Q: How does a small helical binder grip a site made mostly of beta strands, where greasy side chains and exposed backbone lie among charged groups? The target is a Ysc84 actin-binding domain-containing protein from Alphaproteobacteria.

Target: MANSKRTPIDGFYTAYFSGMAGNSIGMFVFKEGVVVGADAGGGRYDGEYALTDDGKYIEAKIHFTLTMGSQSITGLSADVEPLGVDVPLRLPVEFNRTDVHRIETPLGPINAKFDKIRSA

Starting binder: MRKYTAAEEVSFRAFLLRAILSGESGNLKDDADATLKEVEGILKDSPRAQRFVEGVADAIDRLEARVRR

A model of the two together, with the target as the first chain:
């Protein structure tokens, strides 16, 4: 029997990204161990997350896909076919708008700010 | 190279906020579709904004498929 496992971070978030190639905005939803998202550059996010044992961080594995005709804020383009990369990340559970989080990705570093809109 | 204008950014925030505040169905897809319908006329001259709104709707569909069966 699957239980609905809620965490304190479950909800809808806006995200503001900056990288080498510019700035963008995204939306992410964390719910029941699943994370999904989209950004204004055509990026697609699919992954899973879980709280660390101490409850202070989330650890996530996010598959990022760039749709054809799009360009990431790290300068990657999907001109020929969709591109996908896996991004492991670890964020404190209080990843809110006032904190800037530097995320190292295979495509380059990005800075991100998150603003929780509501619970899910 | 292109960046969102301030007006576009405000519209994206309003879109996301309305998606959570509508609460009409409690269904994430319906909330996203209703919000998309409302902002579409405001953002129709911005292909980037339209693509983002479509991407959000698609993301909600994927979430529902993975969470609720």
């Amino acid at each position: 029997m699957a239980n609905s496992k809620r965490t304190p971070i479950d909800g809808f978030y806006t995200a503001y990204f900056s990288g080498m190639a510019g700035n963008s905005i995204g939306m992410f939803v964390f719910k029941e161990g699943v994370v999904v998202g989209a950004d204004a550059g055509g990026g697609r996010y699919d992954g899973e997350y879980a709280l660390t044992d101490d409850g202070k961080y989330i650890e996530a594995k996010i598959h990022f896909t760039l749709t054809m005709g799009s360009q990431s804020i790290t300068g990657l383009s999907a001109d020929v076919e969709p591109l996908g990369v896996d991004v492991p990340l670890r964020l404190p559970v209080e990843f809110n708008r006032t904190d800037v989080h530097r995320i190292e990705t295979p495509l380059g570093p990005i800075n991100a700010k998150f603003d929780k809109i509501r619970s899910a | 190279m292109r960046k969102y204008t301030a007006a576009e950014e405000v519209s994206f925030r309003a879109f996301l906020l309305r998606a959570i505040l509508s609460g009409e169905s409690g269904n994430l897809k319906d909330d996203a579709d209703a919000t998309l319908k409302e902002v579409e006329g405001i953002l129709k001259d911005s292909p980037r904004a339209q693509r983002f709104v479509e991407g959000v709707a698609d993301a909600i569909d994927r979430l529902e498929a993975r969470v609720r069966r």

A: It has to cover the nonpolar surface while giving polar groups partners to replace water. All structures and outcomes here are computed by comparing predicted interfaces, not measured. Each mutant edits the template, the best binder so far, and replaces it only if it fares better.

Q: The first mutant takes tyrosine 4 to leucine, alanine 19 to phenylalanine, alanine 59 to valine and valine 67 to leucine. Does that improve predicted binding?

A: Yes, and it becomes the template. Loop residue 4, previously without a lasting contact, now lies against target Ser24 and Ile25 and hydrogen-bonds through backbone to Asn23. Phe19 in helix 1 and Val59 in helix 3 both reach target Met27, while Leu67 trades target Glu32 for Lys31. Fuller nonpolar coverage probably helps, though no edit can be credited alone.

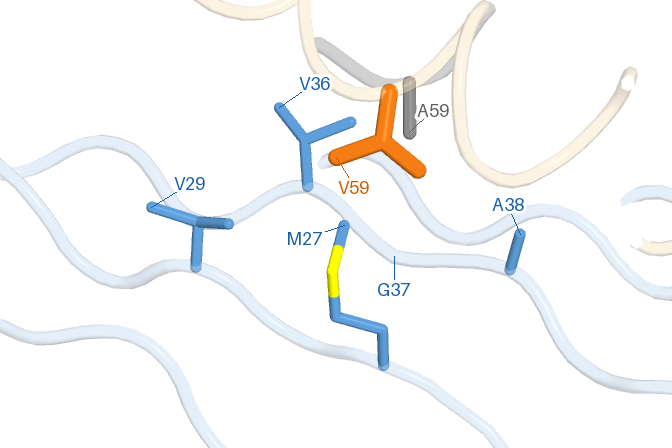
Alanine 59 to valine near target Met27, Val36 and Ala38, with the old side chain gray, the new one orange and the target blue. Throughout, dashed lines are the polar contacts of just the one model drawn; some don't hold up in repeat predictions, and the text doesn't count them.

Q: Is modelled binding worse or better with leucine 4 to methionine, isoleucine 20 to glutamate, valine 59 to threonine and arginine 69 to lysine?

A: Worse. Ile20 touches target Phe12, Met27, Ile117 and Arg118, but glutamate keeps only Ile117. Thr59 lets go of target Met27 and Ala38, and Met4 loses the backbone hydrogen bond. Polar groups seem ill suited to this greasy patch.

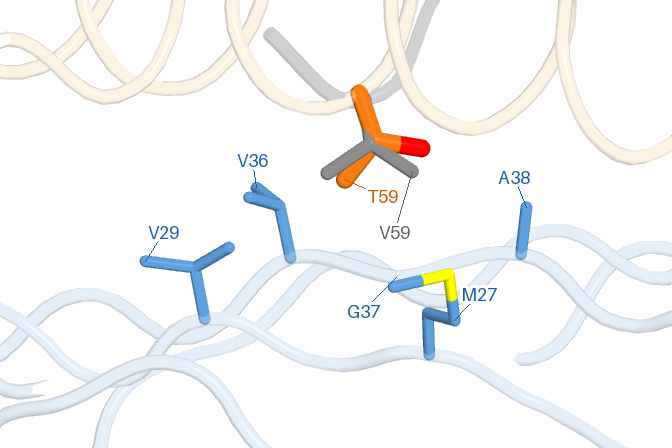
Valine 59 to threonine beside target Met27, Val36 and Ala38.

Q: With arginine 2 to glutamine, leucine 4 to serine, arginine 62 to histidine and leucine 63 to methionine, would the mutant bind better or worse than the template?

A: Far worse, by prediction, with no reliable placement on the target. In the template, Arg62 pairs with target Asp46, Leu63 covers target Val29, Val34 and Val36, and Leu4 holds the N-terminal loop down. Disturbing these together may be too much.

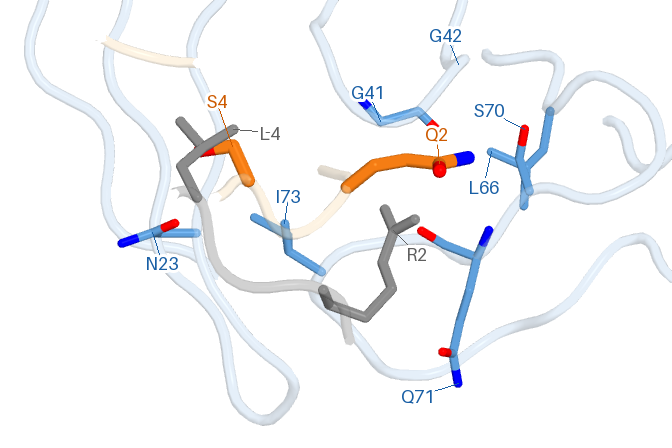
Arginine 2 to glutamine and leucine 4 to serine, overlaid on the template's pose near target Asn23 and Gln71.

Q: Would glutamate 9 to lysine, leucine 16 to phenylalanine, glycine 23 to proline and arginine 48 to phenylalanine help or hurt the interaction?

A: They are predicted to hurt badly, leaving the binder's position uncertain. Leu16 in helix 1 fits against target Thr14, Ile25 and Met27, where a rigid ring may not. The other positions only graze the target, though proline could strain the binder's loop.

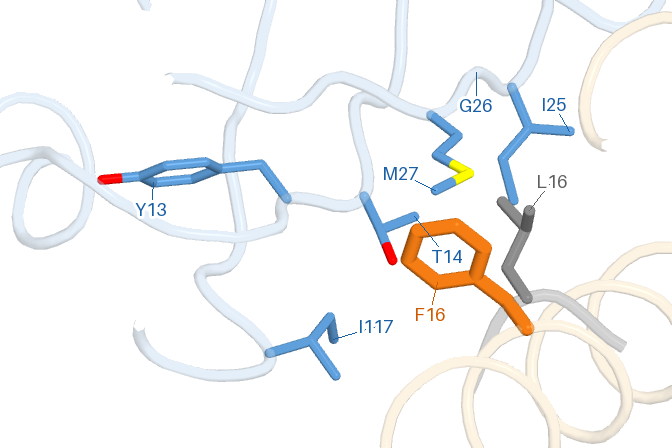
Leucine 16 to phenylalanine among target Thr14, Ile25 and Met27.

Q: Would leucine 16 to isoleucine, phenylalanine 52 to valine and aspartate 58 to glutamine make a stronger or weaker candidate?

A: Much weaker, it seems, as no dependable complex is predicted. The template's Phe52 spreads over target Ile25, Gly26, Asp39 and Ala40, a span valine probably cannot cover. Glutamine also removes the charge that pairs with target Arg44.

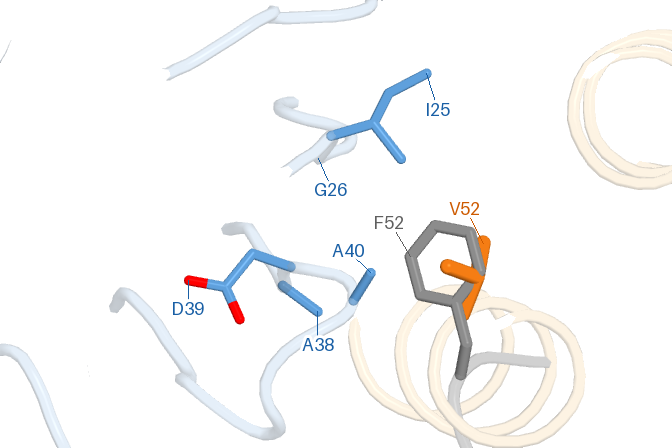
Phenylalanine 52 to valine over target Ile25, Gly26, Asp39 and Ala40.

Q: Is the mutant with leucine 4 to isoleucine, leucine 16 to alanine and aspartate 58 to glutamate predicted to be the better binder?

A: No, it is predicted to be worse. Ile4 keeps leucine's contacts, and Glu58 keeps the salt bridge to target Arg44. Ala16, however, retains target Met27 while losing Thr14 and Ile25, so its short reach is the likeliest cause.

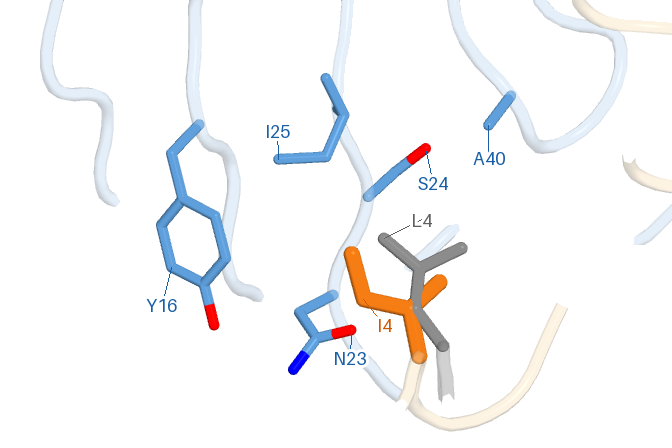
Leucine 4 to isoleucine beside target Asn23, Ser24 and Ile25.

Q: Do leucine 4 to lysine, phenylalanine 12 to isoleucine, phenylalanine 52 to tyrosine and aspartate 58 to tyrosine improve binding?

A: No, predicted binding is far worse, without a trustworthy docked structure. The template's Leu4, Phe12 and Phe52 all meet target Ile25, so that cluster changes from several sides. Tyr58 also cannot form a salt bridge with target Arg44.

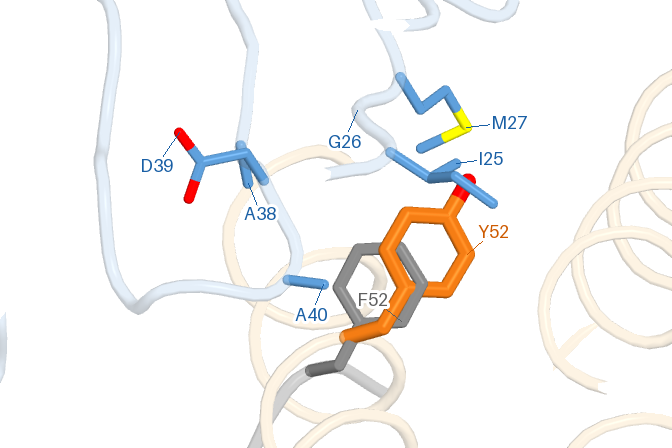
Phenylalanine 52 to tyrosine near target Gly26, Asp39 and Ala40.

Q: Is binding worse or better with lysine 3 to arginine, leucine 17 to glutamate and glycine 23 to isoleucine?

A: Better in the prediction, so this is the new template. Loop residue 23 goes from brushing target Arg118 to hydrogen-bonding with it through backbone and resting on target Phe12. That plausibly outweighs the apparent costs: Glu17 leaves target Ile117 and sits near the like-charged Asp115, which loses its salt bridge with binder Arg13. Residue 3 remains peripheral.

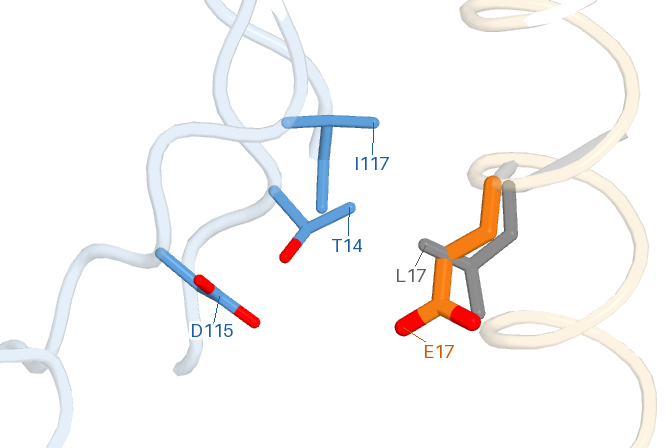
Leucine 17 to glutamate near target Asp115 and Ile117.

Q: With phenylalanine 12 to tyrosine, aspartate 30 to alanine, glutamine 50 to arginine and arginine 51 to glycine, would the mutant bind better or worse than the template?

A: Better, by prediction, and these edits carry forward. Tyr12 keeps the ring against target Ile25 and Ala40, and binder Leu16 gains target Gly26. Positions 30 and 50 have no persistent contact, and Gly51 gives up a hydrogen bond to target Ser70. The contacts leave the gain largely unexplained.

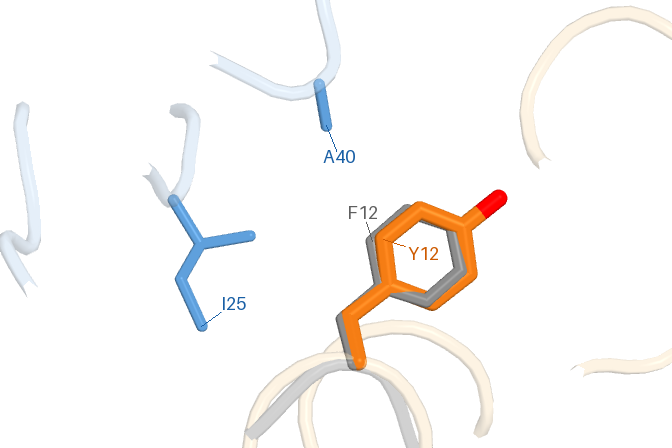
Phenylalanine 12 to tyrosine against target Ile25 and Ala40.

Q: Would leucine 4 to phenylalanine, glutamate 17 to leucine and leucine 67 to alanine help or hurt?

A: They hurt the modelled interaction greatly. Leu17 regains target Ile117, but Phe4 loses target Asn23 and Ser24, and Ala67 withdraws from target Lys31, Glu32 and Val34. Loosening both ends of the binder probably outweighs the recovery.

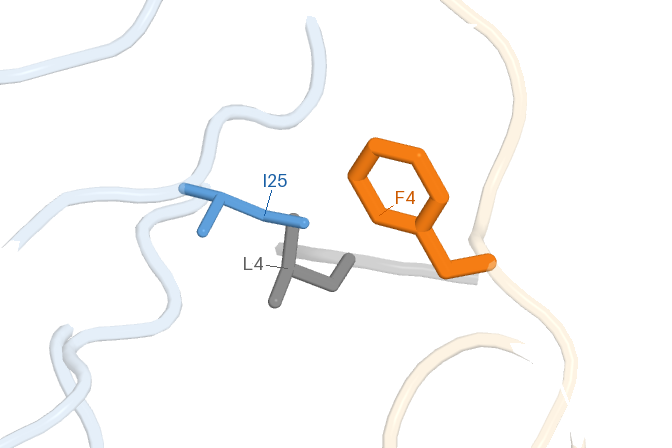
Leucine 4 to phenylalanine by target Ile25, with the old binder overlaid on the new pose.

Q: Would glutamate 9 to leucine, isoleucine 23 to leucine, serine 46 to glutamate and arginine 66 to alanine give a stronger or weaker candidate?

A: A far weaker one is predicted, and the binder shifts. Ala66 keeps target Val34 but forfeits salt bridges to Asp46 and Glu48 and a hydrogen bond to Gly47's backbone. Leu23 slips off target Phe12 and Arg118. Leu9's new contact with target Tyr16 apparently cannot compensate.

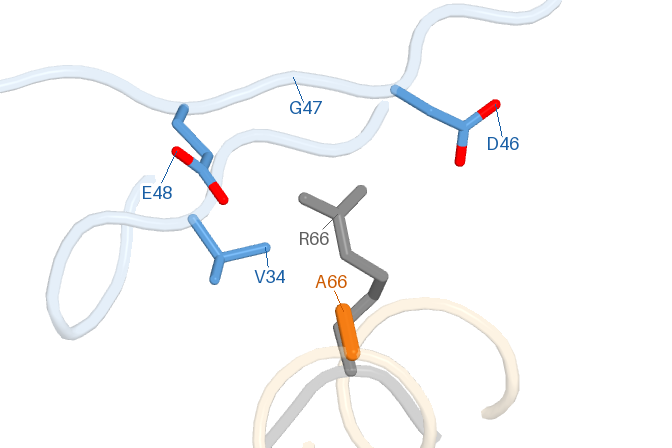
Arginine 66 to alanine near target Val34, Asp46, Gly47 and Glu48.

Q: Is the mutant with arginine 3 to lysine, tyrosine 12 to isoleucine, aspartate 58 to glutamate and valine 59 to alanine predicted to bind better?

A: No, it is predicted to be much worse. Ile12 loses target Ala40, and Ala59 loses target Met27 and Ala38. The other edits conserve charge, and the bridge to target Arg44 survives, which points toward the smaller nonpolar side chains.

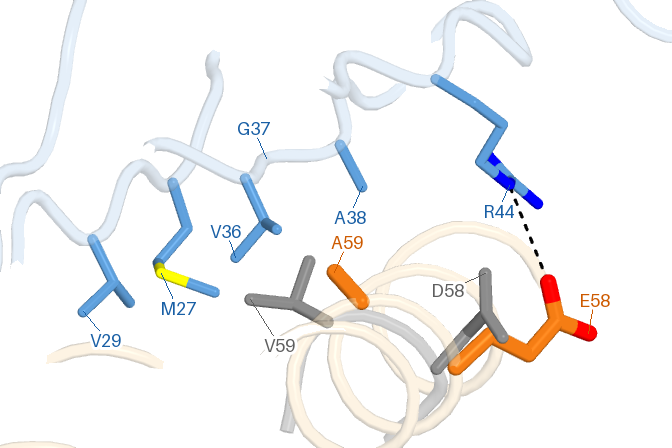
Valine 59 to alanine and aspartate 58 to glutamate near target Met27, Ala38 and Arg44.

Q: Do glutamate 24 to aspartate, leucine 28 to proline and threonine 35 to valine improve binding?

A: No, they make predicted binding worse. Leu28 leans on target Phe12, whereas proline loses that contact and may distort helix 2. Residue 24 still only skims target Arg118, and residue 35 stays clear of the interface.

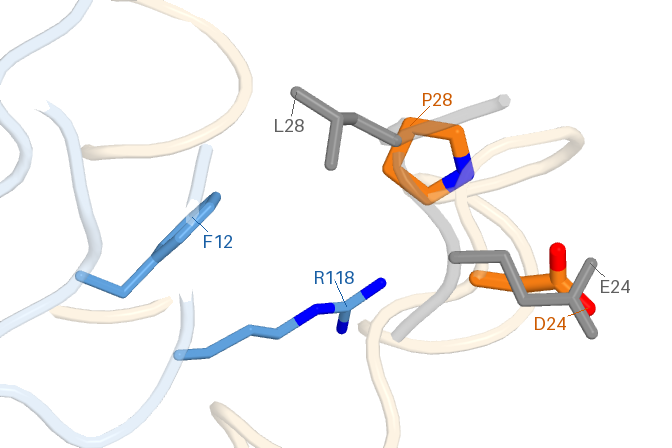
Glutamate 24 to aspartate and leucine 28 to proline near target Phe12 and Arg118.

Q: Is binding worse or better with phenylalanine 52 to tyrosine, valine 59 to methionine, leucine 63 to isoleucine and leucine 67 to asparagine?

A: Far worse as modelled, with no convincing binding position. These residues form helix 3's nonpolar face, running from target Ala40 past Val36 to Val34. Adding polarity at its ends while reshaping its middle probably spoils the fit.

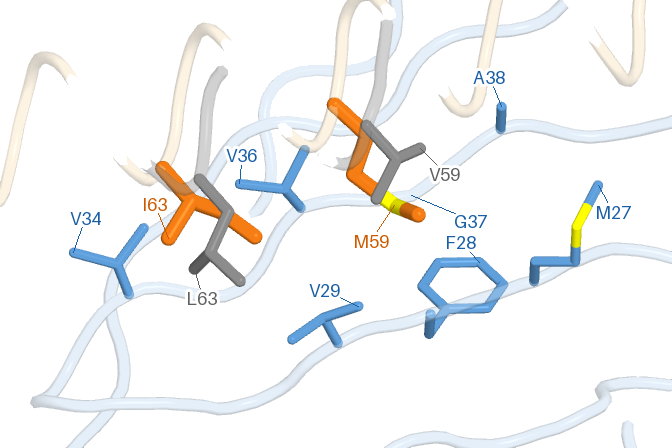
Valine 59 to methionine and leucine 63 to isoleucine near target Met27, Val29 and Val36.

Q: With arginine 2 to tyrosine, isoleucine 20 to tyrosine, glycine 55 to tryptophan and arginine 69 to tryptophan, would the mutant bind better or worse than the template?

A: Much worse, in a prediction that cannot place it reliably. Ile20 already nestles among target Phe12, Met27 and Ile117, and Gly55 lies near target Ala38 and Arg44. Large rings may crowd either spot, while the terminal positions have little contact to lose.

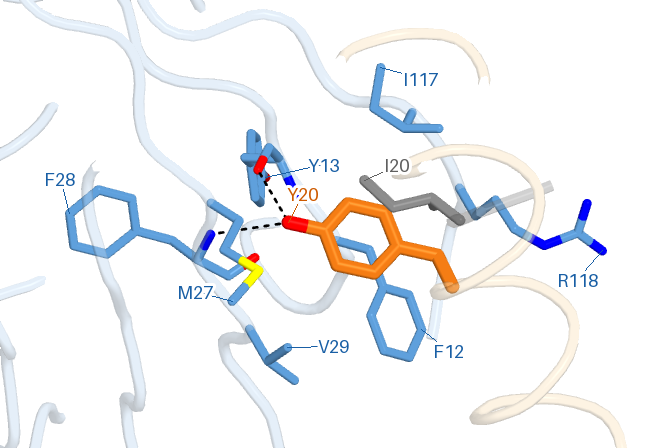
Isoleucine 20 to tyrosine among target Phe12, Met27 and Ile117.

Q: Would leucine 4 to glutamate, glutamate 17 to arginine, arginine 48 to tyrosine and arginine 62 to asparagine help or hurt?

A: They are expected to hurt severely. Asn62 keeps target Val36 but loses the Asp46 salt bridge and hydrogen bonds to the backbone of Gly37 and Tyr45. Glu4 hardly engages the target. Those losses seem to exceed the gains of Arg17 on target Ile117 and Tyr48 on target Ala40.

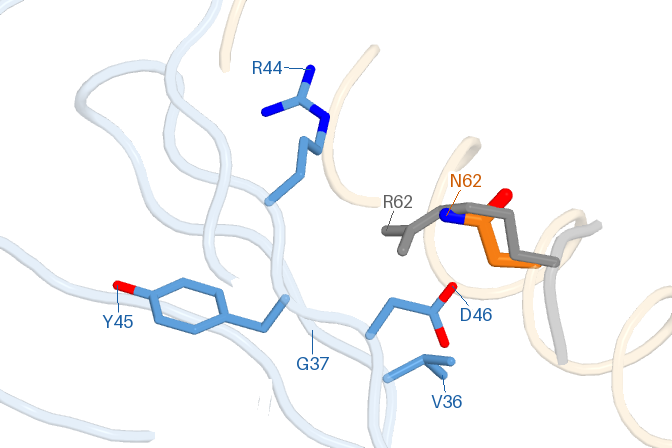
Arginine 62 to asparagine near target Gly37, Tyr45 and Asp46.

Q: Would arginine 2 to phenylalanine, tyrosine 12 to lysine, leucine 21 to isoleucine and arginine 62 to glutamate make a stronger or weaker candidate?

A: Far weaker, it seems, with no credible complex predicted. Glu62 would bring negative charge toward target Asp46, and Lys12 replaces the ring on target Ile25 and Ala40 with a charged chain. Either could be costly.

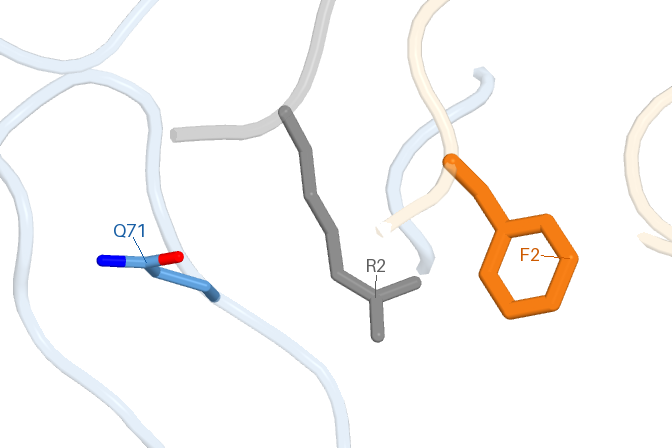
Arginine 2 to phenylalanine, overlaid on the template's pose near target Gln71.

Q: Which design comes out best, and what does this target want?

A: The ninth mutant, which also carries the edits of the first and eighth. It has a confident modelled interface and is predicted to bind far better than the start.

Final binder: MRRLTAAEEVSYRAFLERFILSIESGNLKADADATLKEVEGILKDSPRARGFVEGVADVIDRLEARLRR

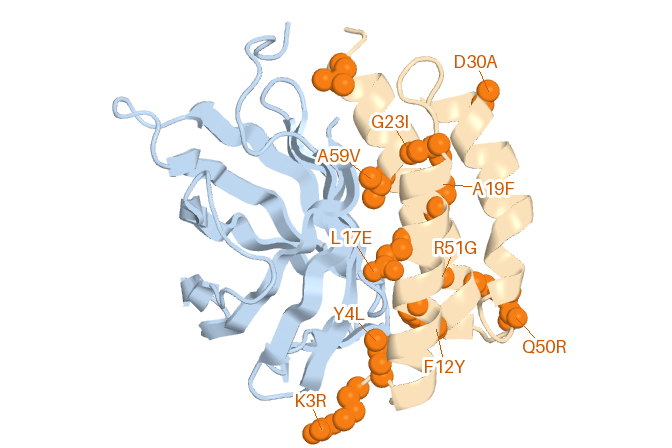
The final complex, with the target pale blue, the binder pale orange and side chains changed from the start as orange spheres.

A: The predictions favor close nonpolar coverage of the strands. Binder Leu4, Tyr12 and Leu16 surround target Ile25, and Phe52 lies over target Gly26 and Ala40. Binder Phe19, Ile20 and Val59 gather around target Met27, Ile23 and Leu28 cover target Phe12, and Leu63 and Leu67 follow the target's valines. Along the charged edge, they favor arginines at binder positions 62 and 66 facing target Asp46 and Glu48, and an acid at 58 facing target Arg44.

Because the edits come in groups, each preference is an inference. The predictions argue against shrinking the nonpolar anchors, putting charge at positions 4, 12 or 20, crowding positions 16, 20 or 55 with rings, and replacing Phe52 or those two arginines.